# Interface replacements in a nanobody designed against UPF0102 protein DLM53_10240

The target was UPF0102 protein DLM53_10240.

Target sequence: MSRAAAGNEGERAAAQYLLARGYHILERNFRCAGAEVDLIALDGATLVFIEVKLRRSLARGAPIEAVTPAKQLRVRRAAQVYLSYSGRIFQHIRFDVVSVMKSAKGPDITHLKAAFATT

Starting nanobody, numbered sequentially: DVQLVESGGGLVQPGGSLRLSCAASGFIRGIVVMGWFRQAPGKEREFIGSIELSDGKTFYAVSEKGRFTISRDNSKNTLYLQMNSLRPEDTAVYYCAALQILLLDIYIYWGQGTLVTVSS

Folding the sequences together gives this model.
């Protein structure tokens, strides 16, 4: 399985996890100069920018790596660009991380809500 | 710091109309979108619609399209919500909101709300 195919599989698993929990997916792989985020979705009245991390560790319970300051900046820029272009106001804004690890029983998902601050 | 003050709410009979106003003041630089929300008793806050300040483009929630119109007075930093053909289910507190983007910071401001009661 290629690196690109593994990445797409992880994002697909994250999207399915969120859909099953009532999220509405608005965008996938949102990118432009200096801005990137894997998923943009609605959780009720909350606009959520979601970074998907594919975990390579086989140990259950291993800590999810923090999103680096550089990556946080790119996600924040994605939020600014998306909000400016959309012309809409959302009641709340949140940055999440969804960690995906392959397992014998299918993908193992950990969802960290509000993984880093909007300001 | 941005202050939003709504006005124009009140008691109205079914089939009637109201125009709500929202005056924005304070440090209004960087406001890119303004909009209206409402919250009926026991319900979650509901998006009605918004307007982009740069070009006047509007967006409406599907359920409210056709009866409500959003506009603004550029010279007075005032947002309007024209509500027609009002029904008892439109009874709610109506809130003005503003999205401000400054450098890397994103702020959402809310007014205190204005009560609209539709009752015979």
């Amino acid at each position: 399985m290629s690196r690109a195919a593994a990445g797409n599989e992880g994002e697909r698993a994250a999207a399915q996890y969120l859909l099953a929990r009532g999220y509405h997916i608005l965008e996938r792989n949102f990118r432009c100069a200096g801005a990137e985020v894997d998923l943009i979705a609605l959780d009720g009245a909350t606009l959520v920018f979601i970074e998907v991390k594919l975990r390579r560790s086989l140990a259950r319970g291993a800590p999810i790596e923090a999103v680096t300051p550089a990556k946080q900046l790119r996600v924040r820029r994605a939020a600014q660009v998306y909000l400016s272009y959309s012309g809409r106001i959302f009641q709340h804004i949140r940055f999440d991380v969804v960690s995906v690890m392959k397992s014998a029983k299918g993908p193992d998902i950990t969802h960290l809500k509000a993984a880093f601050a909007t300001t | 710091d941005v202050q939003l003050v709504e006005s124009g709410g009140g008691l109205v009979q079914p089939g009637g109309s109201l125009r709500l106003s929202c005056a924005a003041s304070g440090f209004i630089r960087g406001i890119v979108v303004m909009g209206w929300f409402r919250q009926a008793p026991g319900k979650e806050r509901e998006f009605i619609g918004s307007i982009e300040l740069s070009d006047g483009k509007t967006f409406y929630a599907v359920s409210e399209k056709g009866r409500f119109t959003i506009s603004r007075d550029n010279s007075k930093n005032t947002l309007y919500l024209q509500m027609n053909s009002l029904r008892p289910e439109d009874t709610a507190v109506y809130y003005c909101a503003a999205l401000q983007i400054l450098l890397l910071d994103i702020y959402i401001y809310w007014g205190q709300g204005t009560l609209v009661t539709v009752s015979s």

All structures and binding changes were predicted computationally rather than measured.

## Trial 1: V33I

In the binder's CDR1, V33 rested against target loop residues G87 and I89. Isoleucine gave stronger predicted binding, and this variant became the reference, the best design so far. I33 also reached target R88, probably filling space along the loop, while binder Y107 gained contact with target T119.

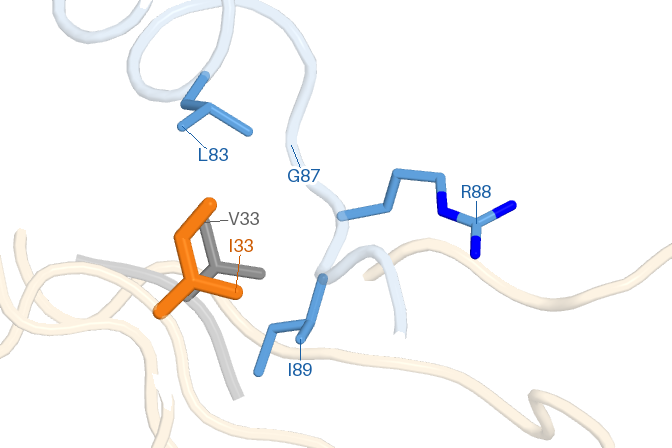
V33I beside target G87, R88 and I89, with the old side chain gray, the new orange and target residues blue. Each close-up shows one of several predicted models, with close polar atoms joined by dashes; a bond that most other predictions lack is treated as absent in the text.

## Trial 2: I106N

I106 in CDR3 lay against target helix residues A79, Q80 and L83. Asparagine caused a large predicted loss. No reliable pose emerged, but a polar amide plausibly suited this largely nonpolar patch poorly.

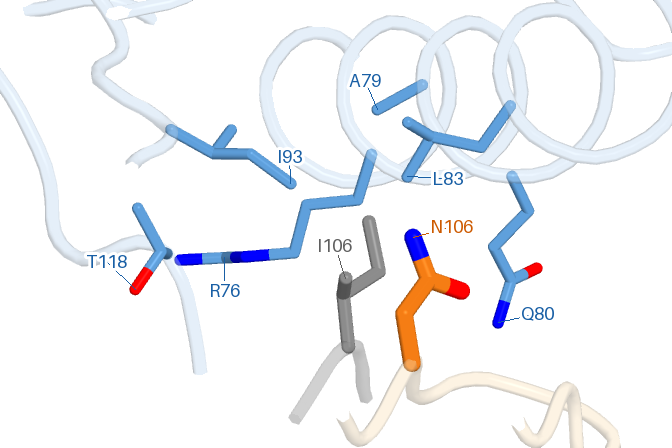
I106N near target A79, Q80 and L83.

## Trial 3: A97V/L104D

Within CDR3, A97 touched target I89, and L104 touched target L73. The double replacement was far inferior by the score. Both contacts survived and D104 formed a salt bridge with target R77, but binder I33 and E52 lost target R88 and G87, respectively. Valine may have crowded the loop, or desolvating aspartate may have cost more than the bridge returned.

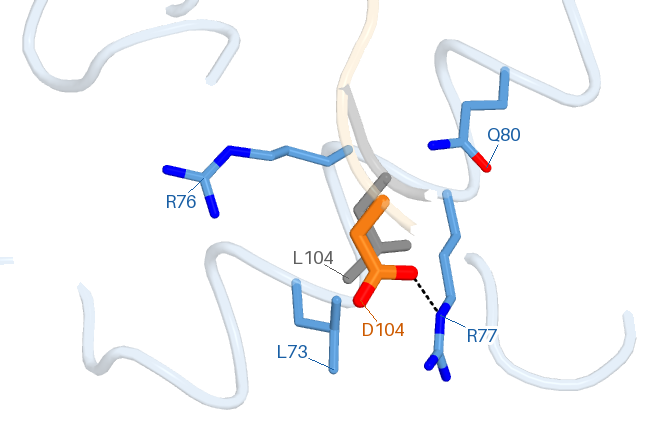
L104D with target L73, R76, R77 and Q80.

## Trial 4: I101V/L104Y

CDR3 residues I101 and L104 contacted target Q80 and L73, respectively. The variant underperformed in silico. The new side chains kept those partners, although binder I33 separated from target R88. Shortening residue 101 perhaps loosened the packing, but neither replacement was isolated here.

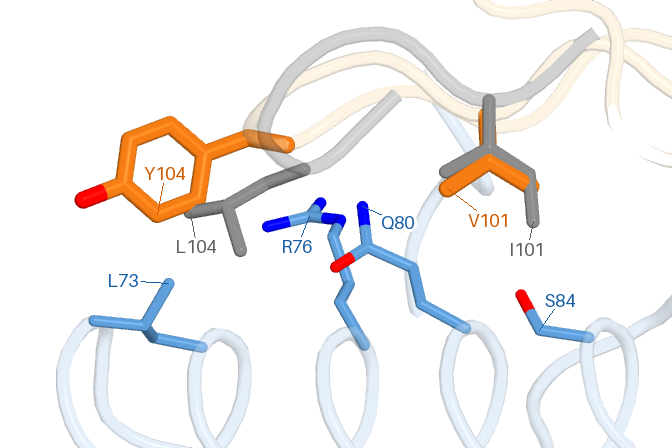
I101V/L104Y near target L73, Q80 and S84.

## Trial 5: I33V/L104Y

Binder I33 spanned target G87, R88 and I89, while L104 met target L73. Predicted binding was weaker with the replacements. Y104 retained the leucine's partner, but V33 fell short of target R88. As this reversed the first trial, the shorter side chain probably contributed.

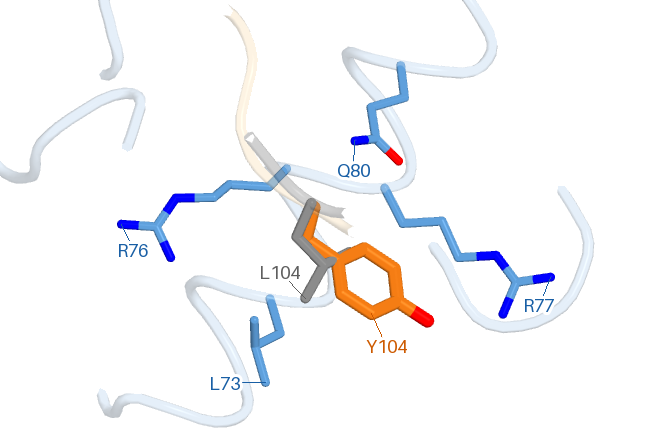
L104Y beside target L73, R76, R77 and Q80.

## Trial 6: E52R/L102F

E52 in CDR2 touched target G87, whereas L102 in CDR3 had no persistent partner. The predicted effect was positive, and both replacements entered the reference.

R52 hydrogen-bonded to the backbone of target Y85, and framework R45 gained a backbone hydrogen bond with target Q91. Binder I33 and F59 lost target R88, and binder L99 lost target I89. Arginine's long, hydrogen-donating side chain may suit the exposed carbonyls at a helix end. F102 made no lasting contact, though an indirect contribution remained possible.

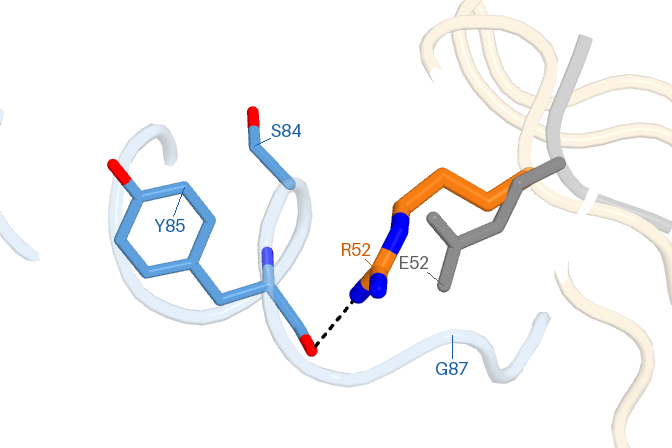
E52R with target S84, Y85 and G87.

## Trial 7: I108L

I108 in CDR3 sat against target strand residue I93. Leucine left predicted binding essentially unchanged and was not retained. It touched target H92 as well as I93, while binder I106 lost target A79, suggesting an even trade between similar hydrophobic shapes.

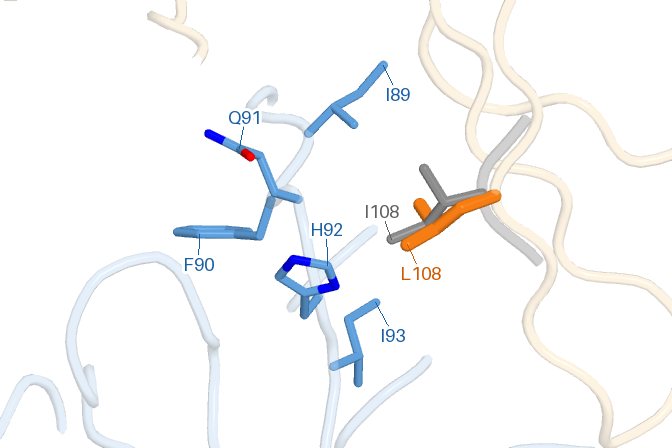
I108L alongside target H92 and I93.

## Trial 8: L104Y

Binder L104, in contact with target L73, was next replaced alone. Tyrosine was comparable by the score, so the reference stood. Y104 kept that contact and added a backbone hydrogen bond with target Q80, while binder D105 formed a salt bridge with target R76. These polar interactions may only have repaid the cost of displacing water.

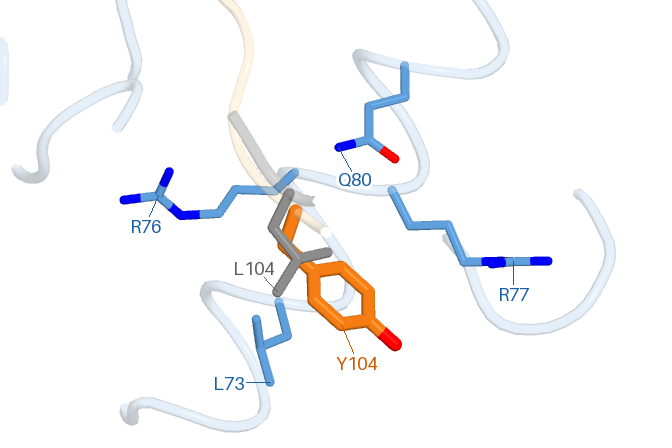
L104Y among target L73, R76, R77 and Q80.

## Trial 9: I33V/L104Y

Binder I33 now touched only target G87 and I89, and L104 still met target L73. On this background the pair was neutral in silico and was set aside. Those contacts persisted, Y104 again made its backbone hydrogen bond, and binder R52 gained target G87. With I33 already out of contact with target R88, valine perhaps had less to forfeit.

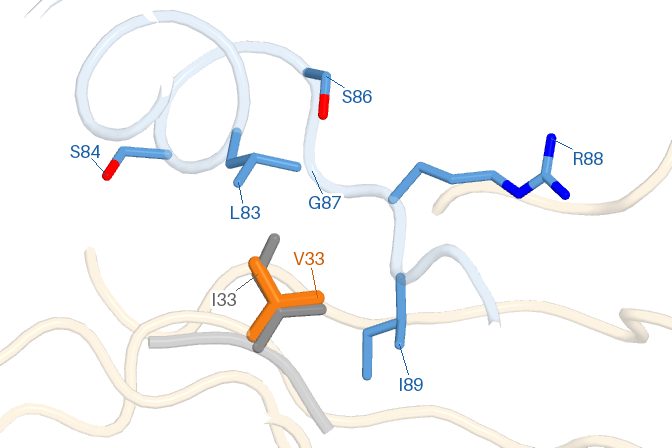
I33V near target G87, R88 and I89.

## Trial 10: I101L/Y107N

In CDR3, I101 contacted target Q80, and Y107 contacted the target's terminal T119. The replacements produced a predicted gain and were carried into the reference.

L101 extended across target Q80, L83 and S84, while N107 only grazed target T119. Binder D105 gained a backbone hydrogen bond with target Q80. Leucine branches farther from the backbone than isoleucine and may have fitted the helix better, although removing the tyrosine could also have let CDR3 settle.

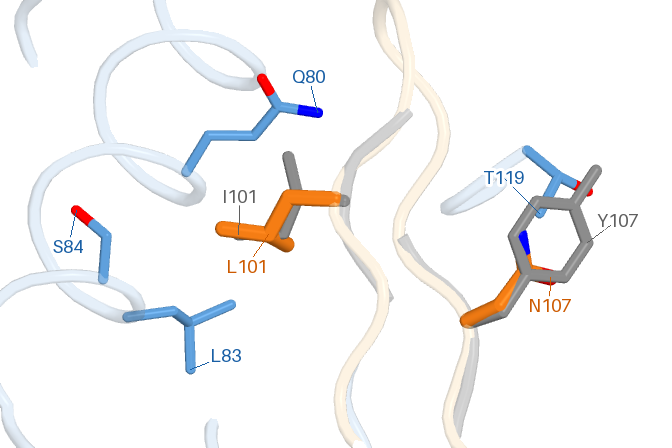
I101L/Y107N with target Q80, L83, S84 and T119.

## Trial 11: L104Y/I106F

Binder L104 touched target L73; I106 lay against target Q80 and L83 and shared a backbone hydrogen bond with target T118. The predicted effect of replacing both was negative. Y104 hydrogen-bonded to target R77, and F106 reached target I93 and F95 but lost the backbone bond. Framework contacts with target Q91 also diminished. Since L104Y alone had been neutral earlier, the bulky phenylalanine was the likelier cause.

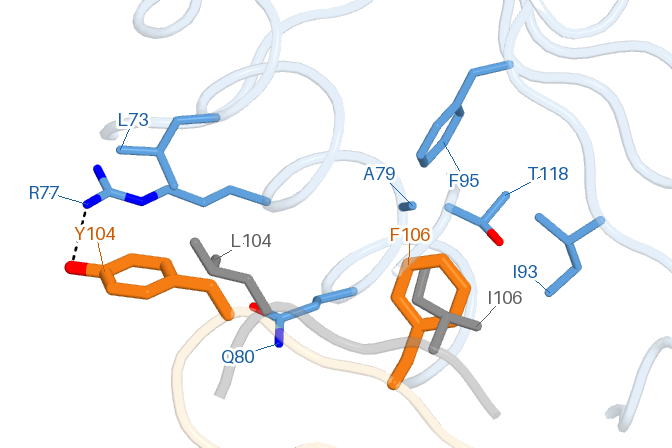
L104Y/I106F near target L73, R77, I93 and F95.

## Trial 12: F59A

F59 in CDR2 rested on target G87. Truncation made no appreciable difference to predicted binding, and the reference was kept. A59 scarcely reached that glycine, implying that the ring had contributed little.

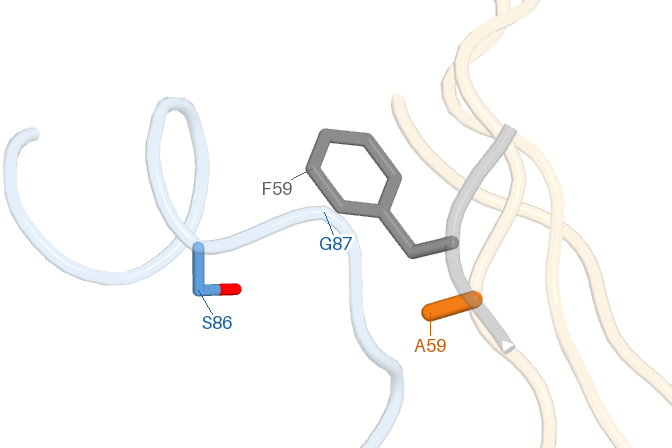
F59A beside target S86 and G87.

## Trial 13: L104A/D105E

Binder L104 met target L73, while neighboring D105 touched target T119 and made a backbone hydrogen bond with target Q80. The variant roughly matched the reference in silico and was not adopted. E105 preserved both interactions, A104 merely brushed the target, and binder L101 lost target L83. A large side chain at 104 appeared dispensable.

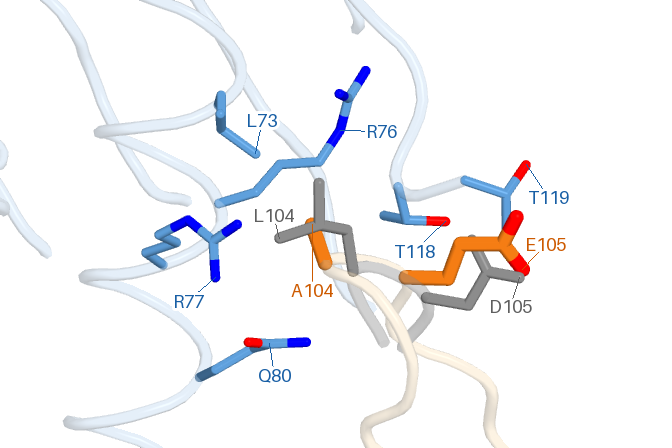
L104A/D105E with target L73, Q80 and T119.

## Trial 14: I106H

Binder I106 covered target Q80 and L83, its backbone bonded to target T118. With histidine, predicted binding was much weaker. H106 touched target L83, I93 and T118 without that bond, binder I108 shifted off target I93, and binder A97 lost target I89. As with asparagine, a polar group seemed ill suited to this hydrophobic site.

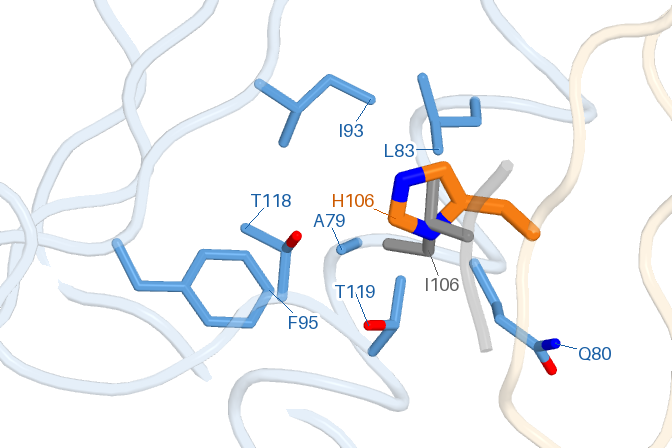
I106H among target L83, I93 and T118.

## Trial 15: D105P/I108A

In CDR3, D105 engaged target Q80 and T119, and I108 contacted target I93. The pair brought a large predicted loss. P105 lacked the backbone hydrogen bond, A108 no longer reached target I93, and framework contacts with target Q91 thinned. Proline, which is rigid and has no amide hydrogen, may have distorted the loop, while alanine removed hydrophobic bulk. Either could explain the result.

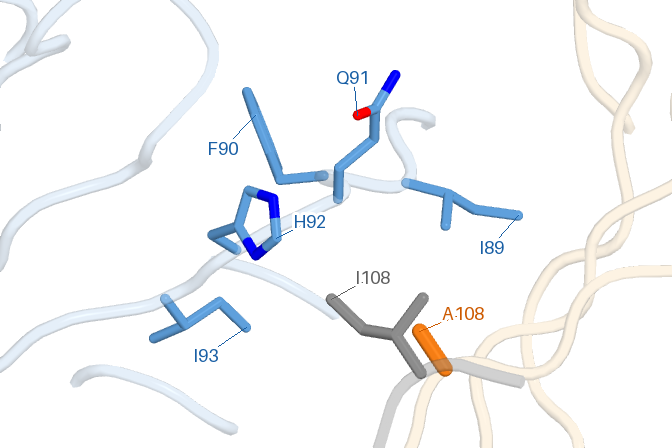
I108A near target I89, F90 and I93.

## Trial 16: F59G/L101K

Binder F59 touched target G87, and L101 lay along target Q80, L83 and S84. The variant greatly underperformed in silico. G59 had no stable contact, and K101 hydrogen-bonded to target S84 but abandoned L83. Given the tolerance of F59A, a charge beside the nonpolar helix surface was a plausible cause, though glycine could also have loosened CDR2.

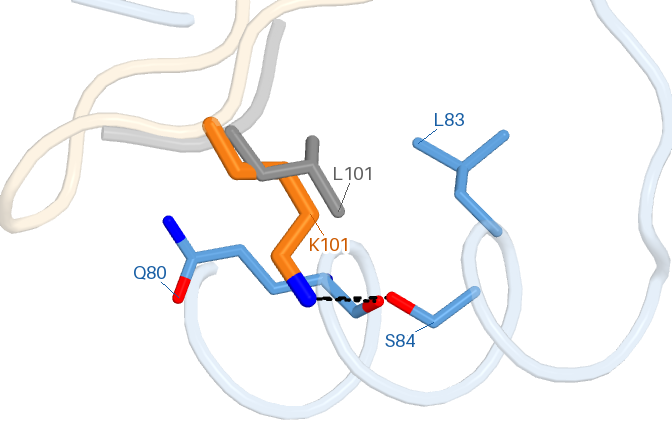
L101K beside target Q80, L83 and S84.

## Trial 17: G35H/R52L

G35 in CDR1 lightly contacted target I89, and R52 in CDR2 bonded to the backbone of target Y85. The predicted effect was strongly negative. Without a dependable pose, contacts could not explain it. Histidine may have crowded the target loop, and leucine's side chain could not donate arginine's hydrogen bond.

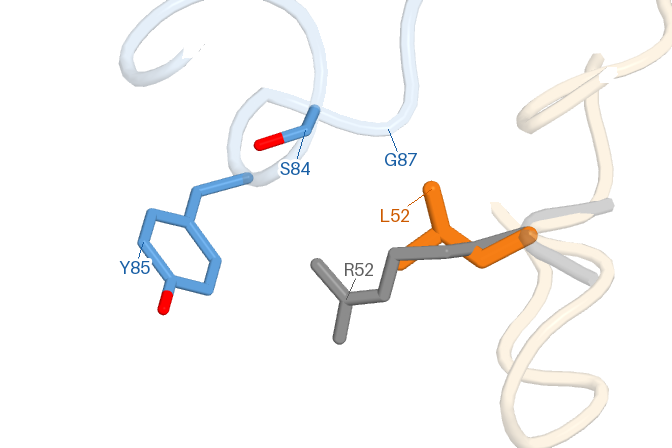
R52L, superimposed on the reference pose, with target S84, Y85 and G87.

## Trial 18: G35M/S50Q

Binder G35 sat close to target I89, while S50 in CDR2 hydrogen-bonded to the backbone of target G87. This variant was far inferior by the score. It yielded no trustworthy pose, but both replacements added bulk, and either might have denied the target loop room.

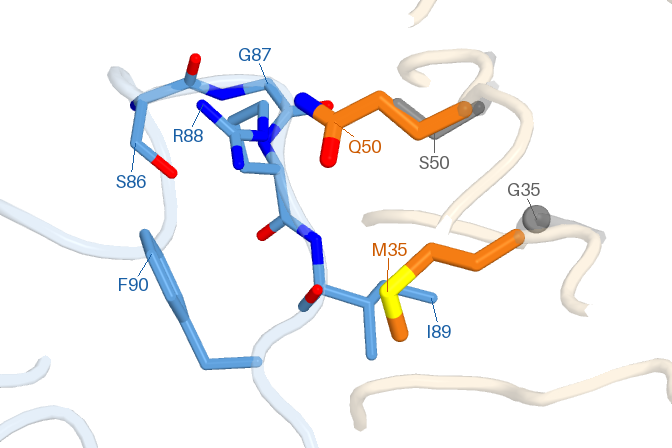
G35M/S50Q, superimposed on the reference pose, with target G87, R88 and I89.

## The best design and what the predictions favor

The best design came from trial 10 and carried V33I/E52R/I101L/L102F/Y107N. It far outperformed the starting nanobody in silico, with a confidently modelled interface.

Final sequence: DVQLVESGGGLVQPGGSLRLSCAASGFIRGIVIMGWFRQAPGKEREFIGSIRLSDGKTFYAVSEKGRFTISRDNSKNTLYLQMNSLRPEDTAVYYCAALQLFLLDINIYWGQGTLVTVSS

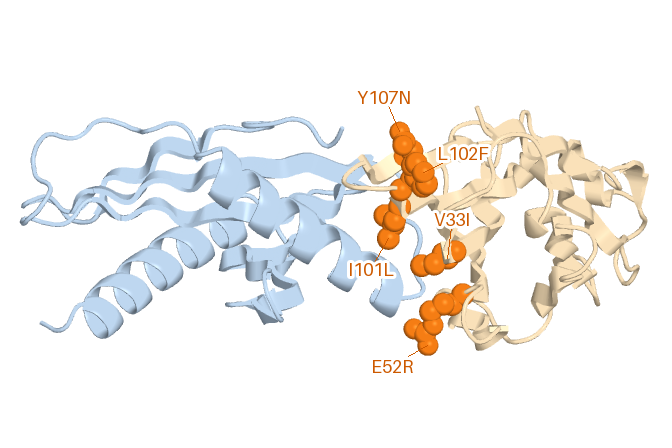
The final complex, with the target pale blue, the binder pale orange and side chains that differ from the start as orange spheres.

The predictions favor aliphatic CDR3 side chains against the target's helix and adjoining strand: leucine at 101 and isoleucine at 106 over target Q80 and L83, and isoleucine or leucine at 108 against target I93. Around target Y85 to I89, they favor isoleucine at binder position 33, though valine was later tolerated, with S50 and R52 bonding to the target backbone. Binder A97 and L99 and framework F37, R45 and W110 complete the surface facing target I89 and Q91.

Binder positions 59 and 104 appear permissive, both accepting alanine, and extra polar contacts around 104 brought no predicted gain. The predictions argue against polar residues at 106 and, less certainly because the replacements came in pairs, against phenylalanine there, lysine at 101, aspartate at 104, proline at 105, alanine at 108, leucine at 52 and added bulk at 35, 50 or 97.